# Editing a minibinder against prefoldin subunit 2

The target was prefoldin subunit 2 from Araneidae.

Target sequence: MSSDNRNYSRQEVKKKFELLRQTQRQLYAEMANAEVQLSDYREVLWALKNSDPAAKCFYSQPGVLVQRTVEEIFPIVVLDKEKLENEIEKLRLRIEEKSREVEQFRATFNIQFLSEEQSQAI

Starting minibinder: MKAEELKRRARELLREIREKGFSAEAVTALAAIAHELDNKLKKGEEPNPKLLEQIEEILDEIEEKLNKQ

Here is the predicted structure of the unmutated complex.
């Protein structure tokens, strides 16, 4: 702990901790949404695998829905799913990092509050 | 707000067509709609009004076909 720790007010420490927790919650929300999207890709791939290669289907490009055949979009959907899986892994790592920051700050917070309470009791 | 409603409709329909049987056209359309709208909402961007109109027409058509089953 640095000497700057003694300059932190109890309110400043609490505010910073809540900001870290807010970021952590935002990352978990992103993960949950990404997992829903991954479930969508799994359903799309199952539907494509069970369809005529020439059957019509839709694919999203930014701002446009285009109509293609199953055989045209199948490899694209596979690649898009893999990209999402990589994003999910990056999110998992960010969640782990942020969780460590929260726990490290919590340990600092407990030490600081304990010291302050002992001083005030005198 | 309209994009959030259309995204919710697309995901509900996707769940429903799984129970009643589904075509690649319907499944891919619903998933593509949900994906596009979710990306715009994450960025805080407003989707193109023409795209929203097209999405609503696609959702209406899929919902109508499901009600015939």
């Amino acid at each position: 702990m640095s000497s700057d720790n003694r300059n932190y007010s109890r309110q400043e420490v609490k505010k910073k901790f809540e900001l870290l927790r807010q970021t952590q919650r935002q990352l978990y929300a992103e993960m949950a949404n990404a997992e829903v999207q991954l479930s969508d890709y799994r359903e799309v791939l199952w539907a494509l695998k069970n369809s005529d290669p020439a059957a019509k289907c839709f694919y999203s490009q930014p701002g446009v829905l285009v109509q293609r055949t199953v055989e045209e979009i199948f490899p694209i959907v596979v690649l898009d799913k893999e990209k999402l899986e990589n994003e999910i892994e990056k999110l998992r790592l960010r969640i782990e990092e942020k969780s460590r920051e929260v726990e490290q700050f919590r340990a600092t917070f407990n030490i600081q509050f304990l010291s302050e309470e002992q001083s005030q009791a005198i | 707000m309209k994009a959030e409603e259309l995204k919710r409709r697309a995901r509900e329909l996707l769940r429903e067509i799984r129970e009643k049987g589904f075509s690649a056209e319907a499944v891919t359309a619903l998933a593509a709609i949900a994906h596009e709208l979710d990306n715009k909402l994450k960025k805080g961007e407003e989707p193109n009004p023409k795209l929203l109109e097209q999405i609503e027409e696609i959702l209406d058509e899929i919902e109508e076909k499901l009600n015939k089953q």

The structures and binding outcomes described here are predictions, with no laboratory measurement behind them.

## Along the binder's second helix

Round 1 made the edit D38→Q in helix 2 of the binder, where the aspartate had hydrogen-bonded to the target's N33 and Q37. Introducing it brought an improvement in predicted binding. The glutamine only grazed N33, and binder R11 lost target V36, but other contacts appeared: binder H35 met target Q37, binder I58 met target F58, and binder Q54 hydrogen-bonded to the backbone of target L65. Giving up the aspartate's bonds may have let the binder settle more favorably as a whole. This design became the reference, the best so far and the base for further edits.

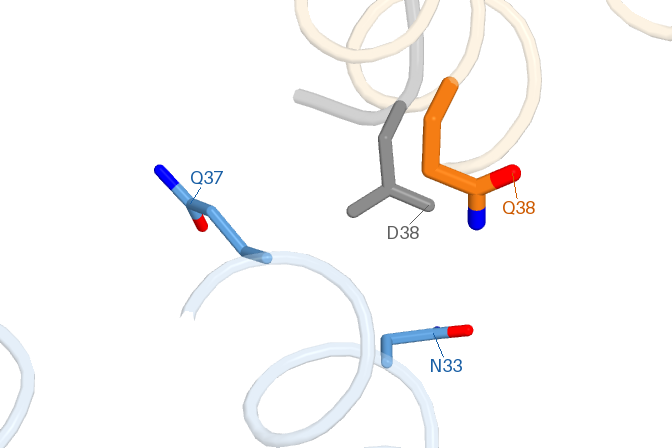
D38→Q near target N33 and Q37, with the old side chain in gray, the new one in orange and target residues in blue. The close-ups each come from a single predicted structure, whose polar contacts are dashed; the text goes by what most predictions agree on, which may be fewer bonds.

Round 2 tried T28→V. The threonine had lain against the target's strand residues C57 and F58 and hydrogen-bonded to the F58 backbone. The variant was expected to bind far more tightly than the reference. Valine gave up F58, kept C57 and reached target L48, while binder A32 gained target Y59 and binder E25 moved from target K56 and F58 to C57. Valine resembles threonine in size but has a methyl in place of the hydroxyl, which probably suited this nonpolar spot between helix and strand. The edit was carried forward.

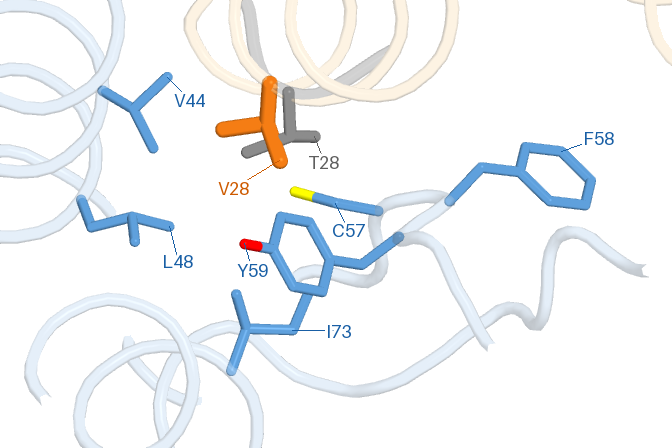
T28→V among target V44, L48, C57, F58, Y59 and I73.

In round 3 the binder was modified through E25→I, replacing the glutamate that now rested on target C57. Its predicted affinity fell sharply. No reliable bound arrangement emerged, so there were no new contacts to read. A stiff, branched hydrocarbon may have been a poor substitute for a flexible, charged side chain near the start of the helix. The reference stayed.

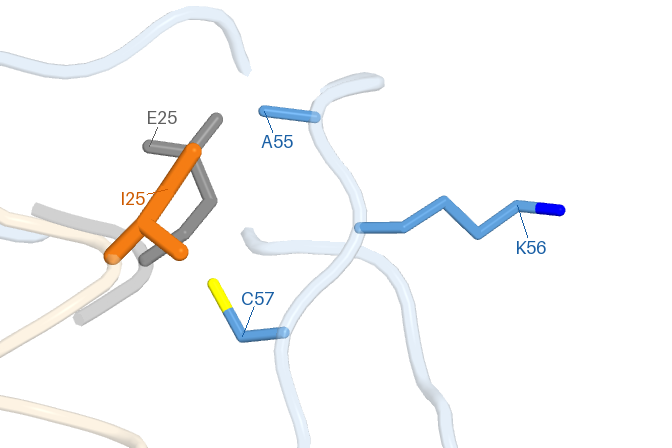
E25→I beside target A55, K56 and C57.

Round 4 introduced E36→Q, at a glutamate that only brushed the target's S60 and G63. The result was a steep decline in predicted binding, and the complex could not be modelled with confidence. The edit removed a charge while keeping nearly the same shape, and the glutamate's faint contacts did not explain so large an effect. It was set aside.

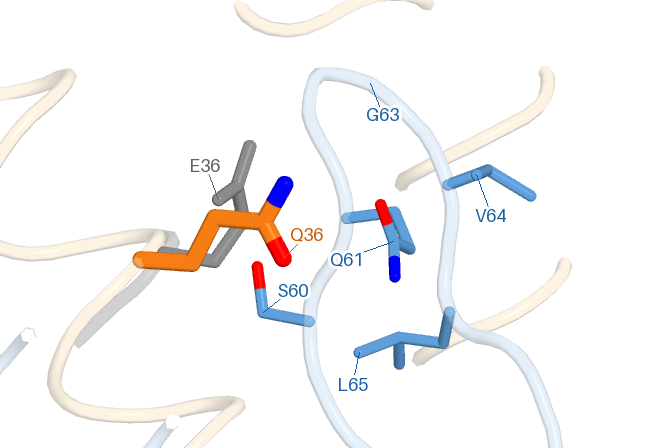
E36→Q near target S60, Q61, G63, V64 and L65.

Round 5 made A31→R, where the alanine had been in slight contact with the target's helical residues D40 and V44. One would have expected this variant to bind much more weakly than the reference. Its position on the target was uncertain. Although arginine could in principle pair with D40, there was probably too little room for it between the helices, and alanine stayed.

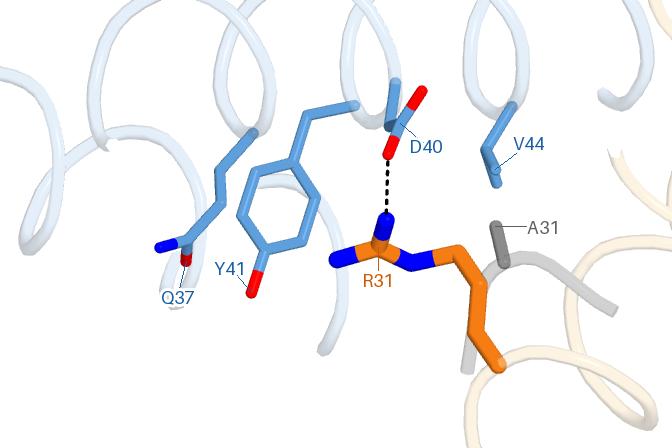
A31→R facing target Q37, D40, Y41 and V44.

Round 6 altered the binder through E36→N, again replacing the glutamate that skimmed target S60 and G63. Computed affinity dropped heavily, with no dependable placement of the binder. Asparagine is shorter than glutamate and less favorable in helices, but glutamine had also failed, so the lost charge was the common factor in this background. The reference was unchanged.

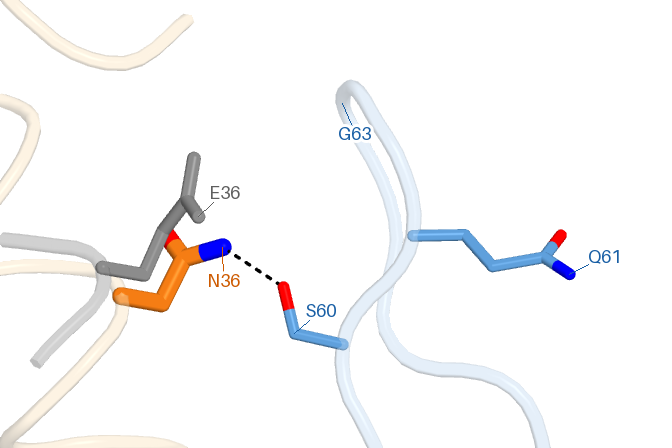
E36→N near target S60, Q61 and G63.

## Around the target's loop and its flanking residues

Round 7 introduced L51→I in helix 3 of the binder, whose leucine had nestled against target G63 and V64, where a loop runs into a strand. What followed was a large decline in predicted binding, and the model found no convincing complex. The two side chains are equally large and similarly nonpolar, so shape was the likely issue: isoleucine branches closer to the backbone. Leucine was retained.

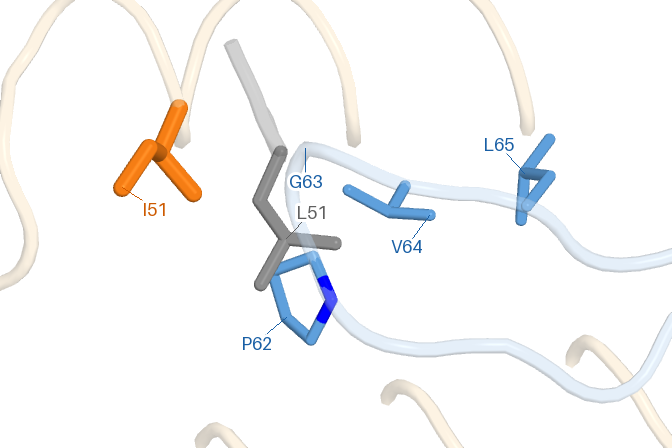
L51→I beside target P62, G63, V64 and L65.

Round 8 combined K42→P and L51→E. The binder's K42 had no lasting contact with the target, while its L51 lay on target G63 and V64. This variant was expected to bind far more weakly than the reference, and it could not be placed reliably. Proline could have disrupted helix 2, and glutamate put a charge against a nonpolar surface. Either might have been responsible, and neither was kept.

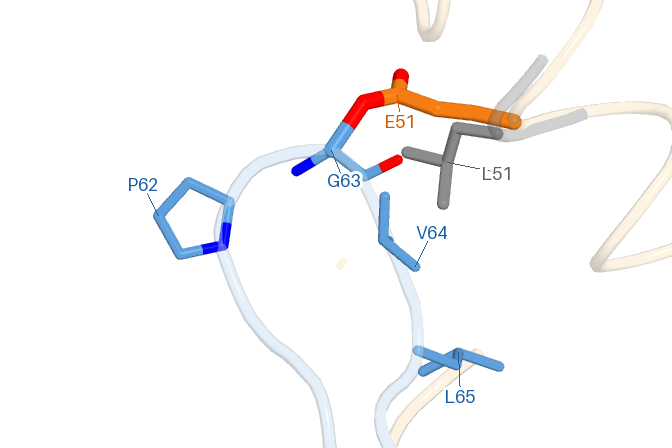
L51→E beside target P62, G63, V64 and L65.

In round 9 the binder was modified through V27→L and E36→Q. The valine had leaned on target E43, and the glutamate had lightly touched target S60 and G63. Predicted affinity rose. Leucine kept the E43 contact, and glutamine hydrogen-bonded to the backbone of target Q61.

E36→Q alone had fared badly in round 4, so leucine made the difference in that background, perhaps by steadying helix 2 enough for the glutamine to find its partner. V27→L was never tried alone, which left the glutamine's own contribution unknown. The pair entered the reference together.

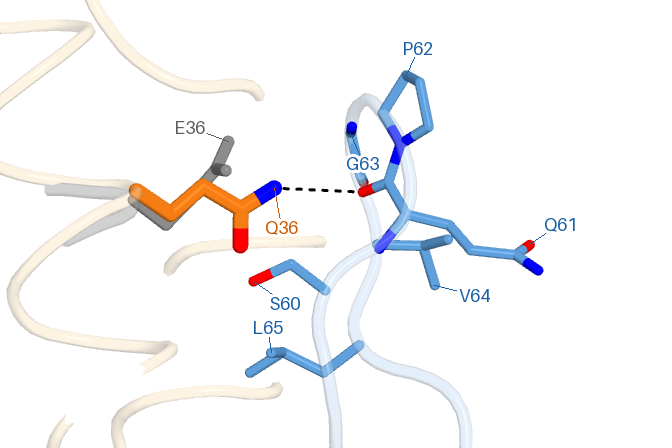
E36→Q near target S60, Q61, P62, G63, V64 and L65.

Round 10 paired A32→S with L51→Y. The alanine had rested on target Y59 and the leucine on target G63 and V64. Introducing both produced no real shift in predicted binding. Serine kept Y59 and hydrogen-bonded to the backbone of target S60, while tyrosine also bonded to S60 and extended its contacts to L65. However, binder H35 lost target D40, and binder Q36 lost its bond to target Q61. The gains and losses may have cancelled, and the reference stood.

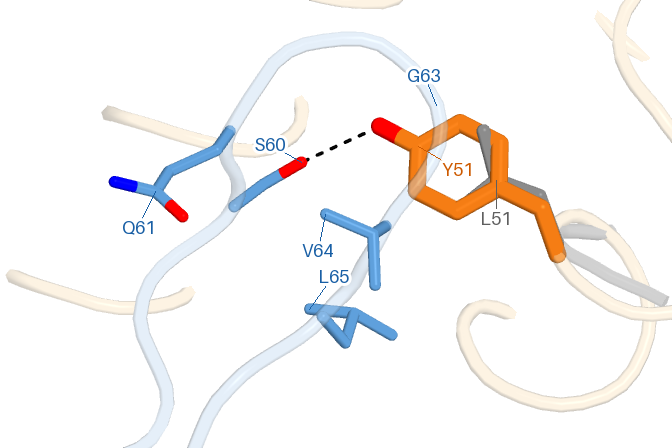
L51→Y among target S60, Q61, G63, V64 and L65.

Round 11 combined A32→S, at the alanine on target Y59, with K40→Y, at a binder lysine that had no consistent target partner. One would have expected this variant to bind about as tightly as the reference. Serine stayed on Y59, this time without the backbone bond, and tyrosine merely grazed target G63. Binder L27 gained target V44, while binder H35 lost a hydrogen bond to target Y41. Neither new side chain seemed to add much, and neither was adopted.

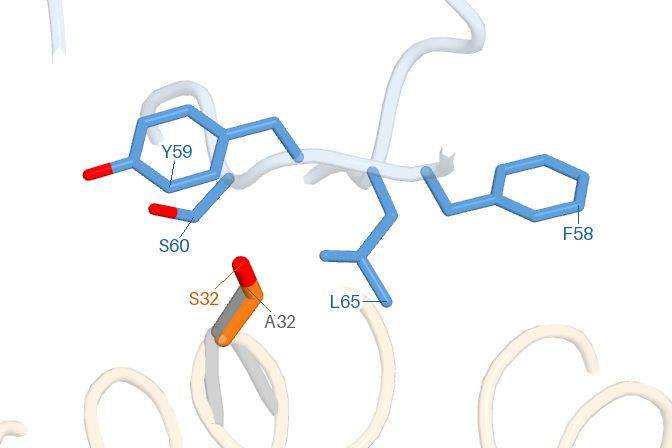
A32→S beside target F58, Y59, S60 and L65.

Round 12 changed the binder through K42→S, shortening a lysine that only just reached target E30. Computed affinity held about steady. Serine made no persistent contact, suggesting that this position lay at the margin of the interface and that its charge mattered little. The reference kept its lysine.

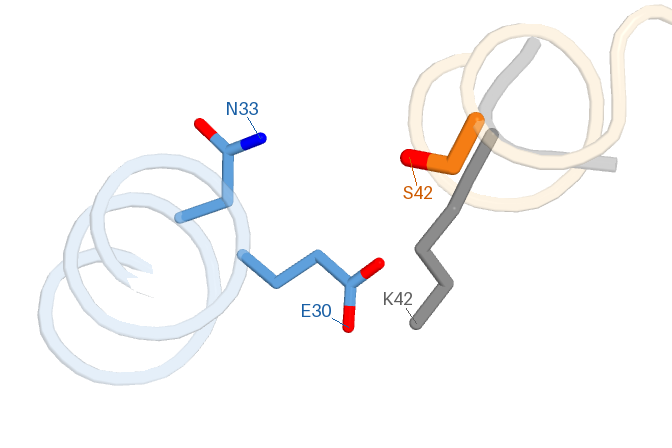
K42→S near target E30 and N33.

Round 13 introduced L51→Y alone, replacing the leucine on target G63 and V64. It gave a large decline in predicted binding. Tyrosine touched G63 but lost V64, although binder L27 gained target V44 and binder V28 gained target Y59. The ring probably fitted the loop less well than leucine. By comparison, the serine at binder position 32 appeared to have compensated for it in round 10. The edit was dropped.

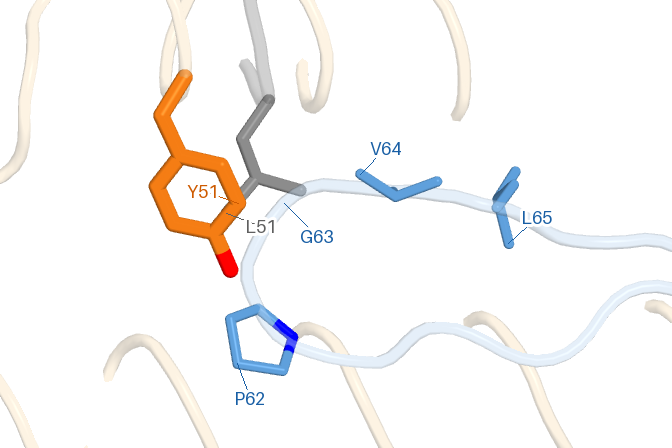
L51→Y beside target P62, G63, V64 and L65.

Round 14 joined R8→E, at a helix 1 arginine with no stable target contact, to L51→Y, at the leucine on target G63 and V64. The variant was expected to bind much more weakly than the reference. The new glutamate found no partner. Tyrosine contacted G63, V64 and L65, while binder H35 left target D40 and hydrogen-bonded to target Q37. Since tyrosine alone had done similar harm, the charge reversal was not needed to explain the result. Both were discarded.

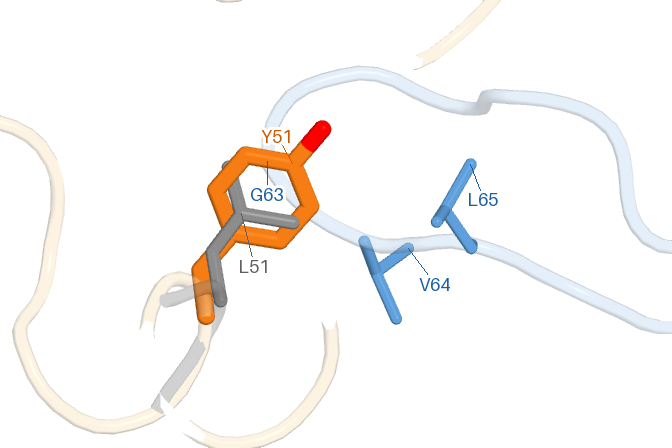
L51→Y beside target G63, V64 and L65.

## The early turns of helix 2

In round 15 the binder was modified through V28→Y, where valine had fitted against target L48 and C57. Predicted affinity fell steeply, and no trustworthy complex was obtained. Together with round 2, this suggested a site that favored a compact nonpolar group and lacked room for an aromatic ring. Valine remained.

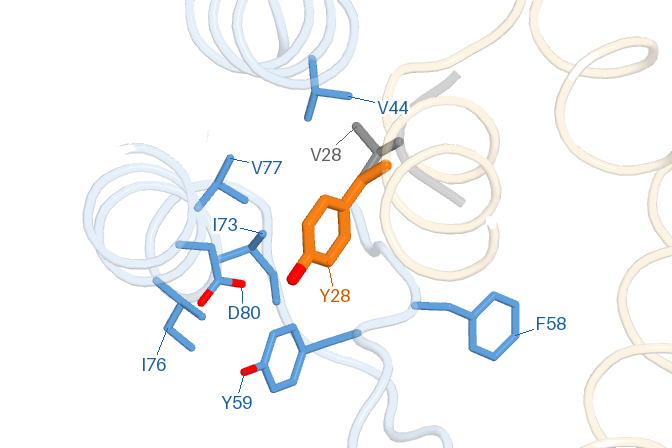
V28→Y among target V44, F58, Y59, I73, I76, V77 and D80.

Round 16 introduced L27→M, at the leucine lying on target E43. What came of it was a large decline in predicted binding. Methionine still touched E43, and binder K42 even gained a salt bridge to target E30, so the contacts did not account for the loss. The more flexible side chain may have held the helix less firmly. The reference kept leucine.

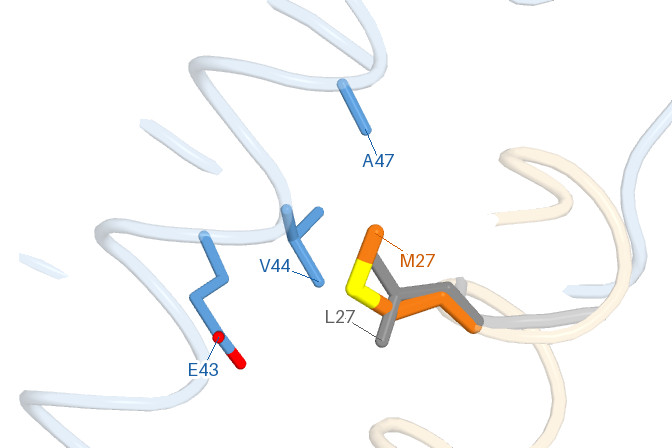
L27→M facing target E43, V44 and A47.

## Facing the target's strands

Round 17 combined A32→S, at the alanine on target Y59, with I58→V, at a helix 3 isoleucine that covered target F58 and L65. One would have expected far weaker binding than for the reference. Serine hydrogen-bonded to the backbone of target S60 and valine kept both partners, but binder Q54 lost its hold on target L65, including the backbone bond. Serine had appeared in two neutral pairs, which made the smaller valine the likelier cause, although neither edit was isolated. The pair was rejected.

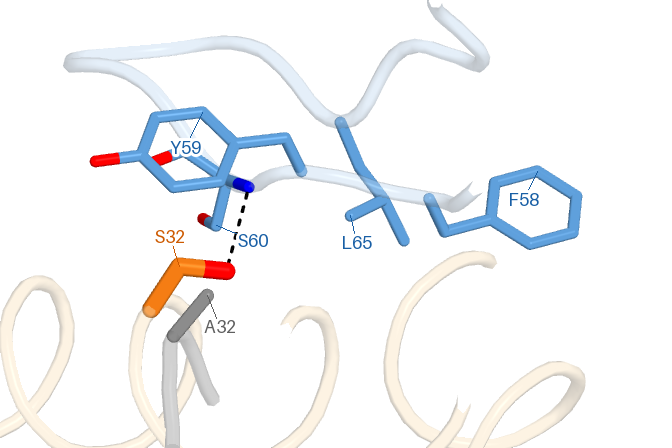
A32→S beside target F58, Y59, S60 and L65.

Round 18 altered the binder through I58→L, at the same isoleucine on target F58 and L65. Computed affinity fell sharply, and the binding geometry became uncertain. Leucine preserves volume but moves the branch, so this round and the previous one suggested that both the size and the shape of isoleucine mattered. The reference was left as it was.

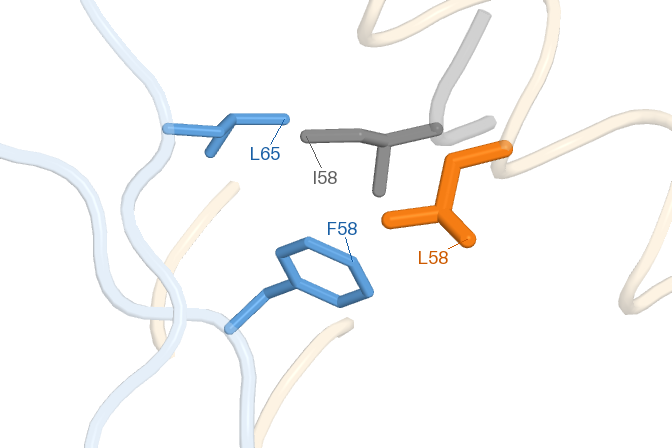
I58→L against target F58 and L65.

## What this target wants

The best design was the reference from round 9, carrying V27→L, T28→V, E36→Q and D38→Q. It had a confidently modelled interface and was predicted to bind far better than the starting binder.

Final sequence: MKAEELKRRARELLREIREKGFSAEALVALAAIAHQLQNKLKKGEEPNPKLLEQIEEILDEIEEKLNKQ

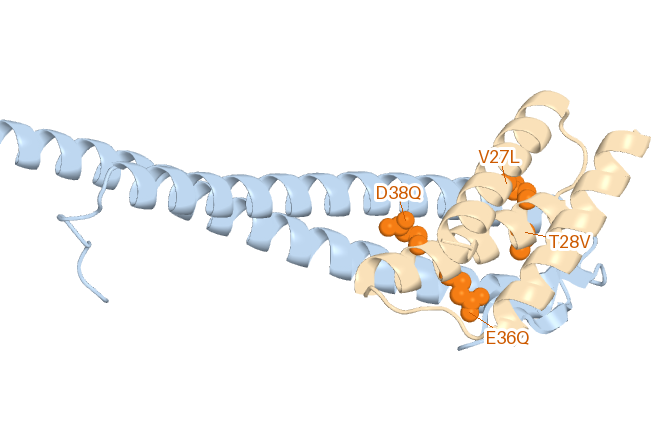
The final complex, with the target in pale blue, the binder in pale orange and side chains that differ from the start as orange spheres.

The predictions favored closely fitted nonpolar side chains on the binder: valine at 28 against target L48 and C57, leucine at 51 against target G63 and V64, and isoleucine at 58 against target F58 and L65. Binder A32 and I33 extended this surface over target Y59 and L65. They also favored leucine at 27 together with glutamine at 36, glutamine over aspartate at 38, and keeping E25 and the small A31.

Polar contacts surrounded this core. Binder R11 and R18 formed salt bridges with target D40, and R18 also with E43. Binder H35 hydrogen-bonded to target D40 and Y41, and binder Q54 to the backbone of target L65. These positions were never edited, so their importance was inferred from the model alone.

The predictions argued against large side chains at binder positions 28 and 31, methionine at 27, neutralizing E36 on its own, and even conservative swaps at 51 and 58. Extra contacts did not reliably improve predicted binding, and the effect of an edit could depend on the one that accompanied it.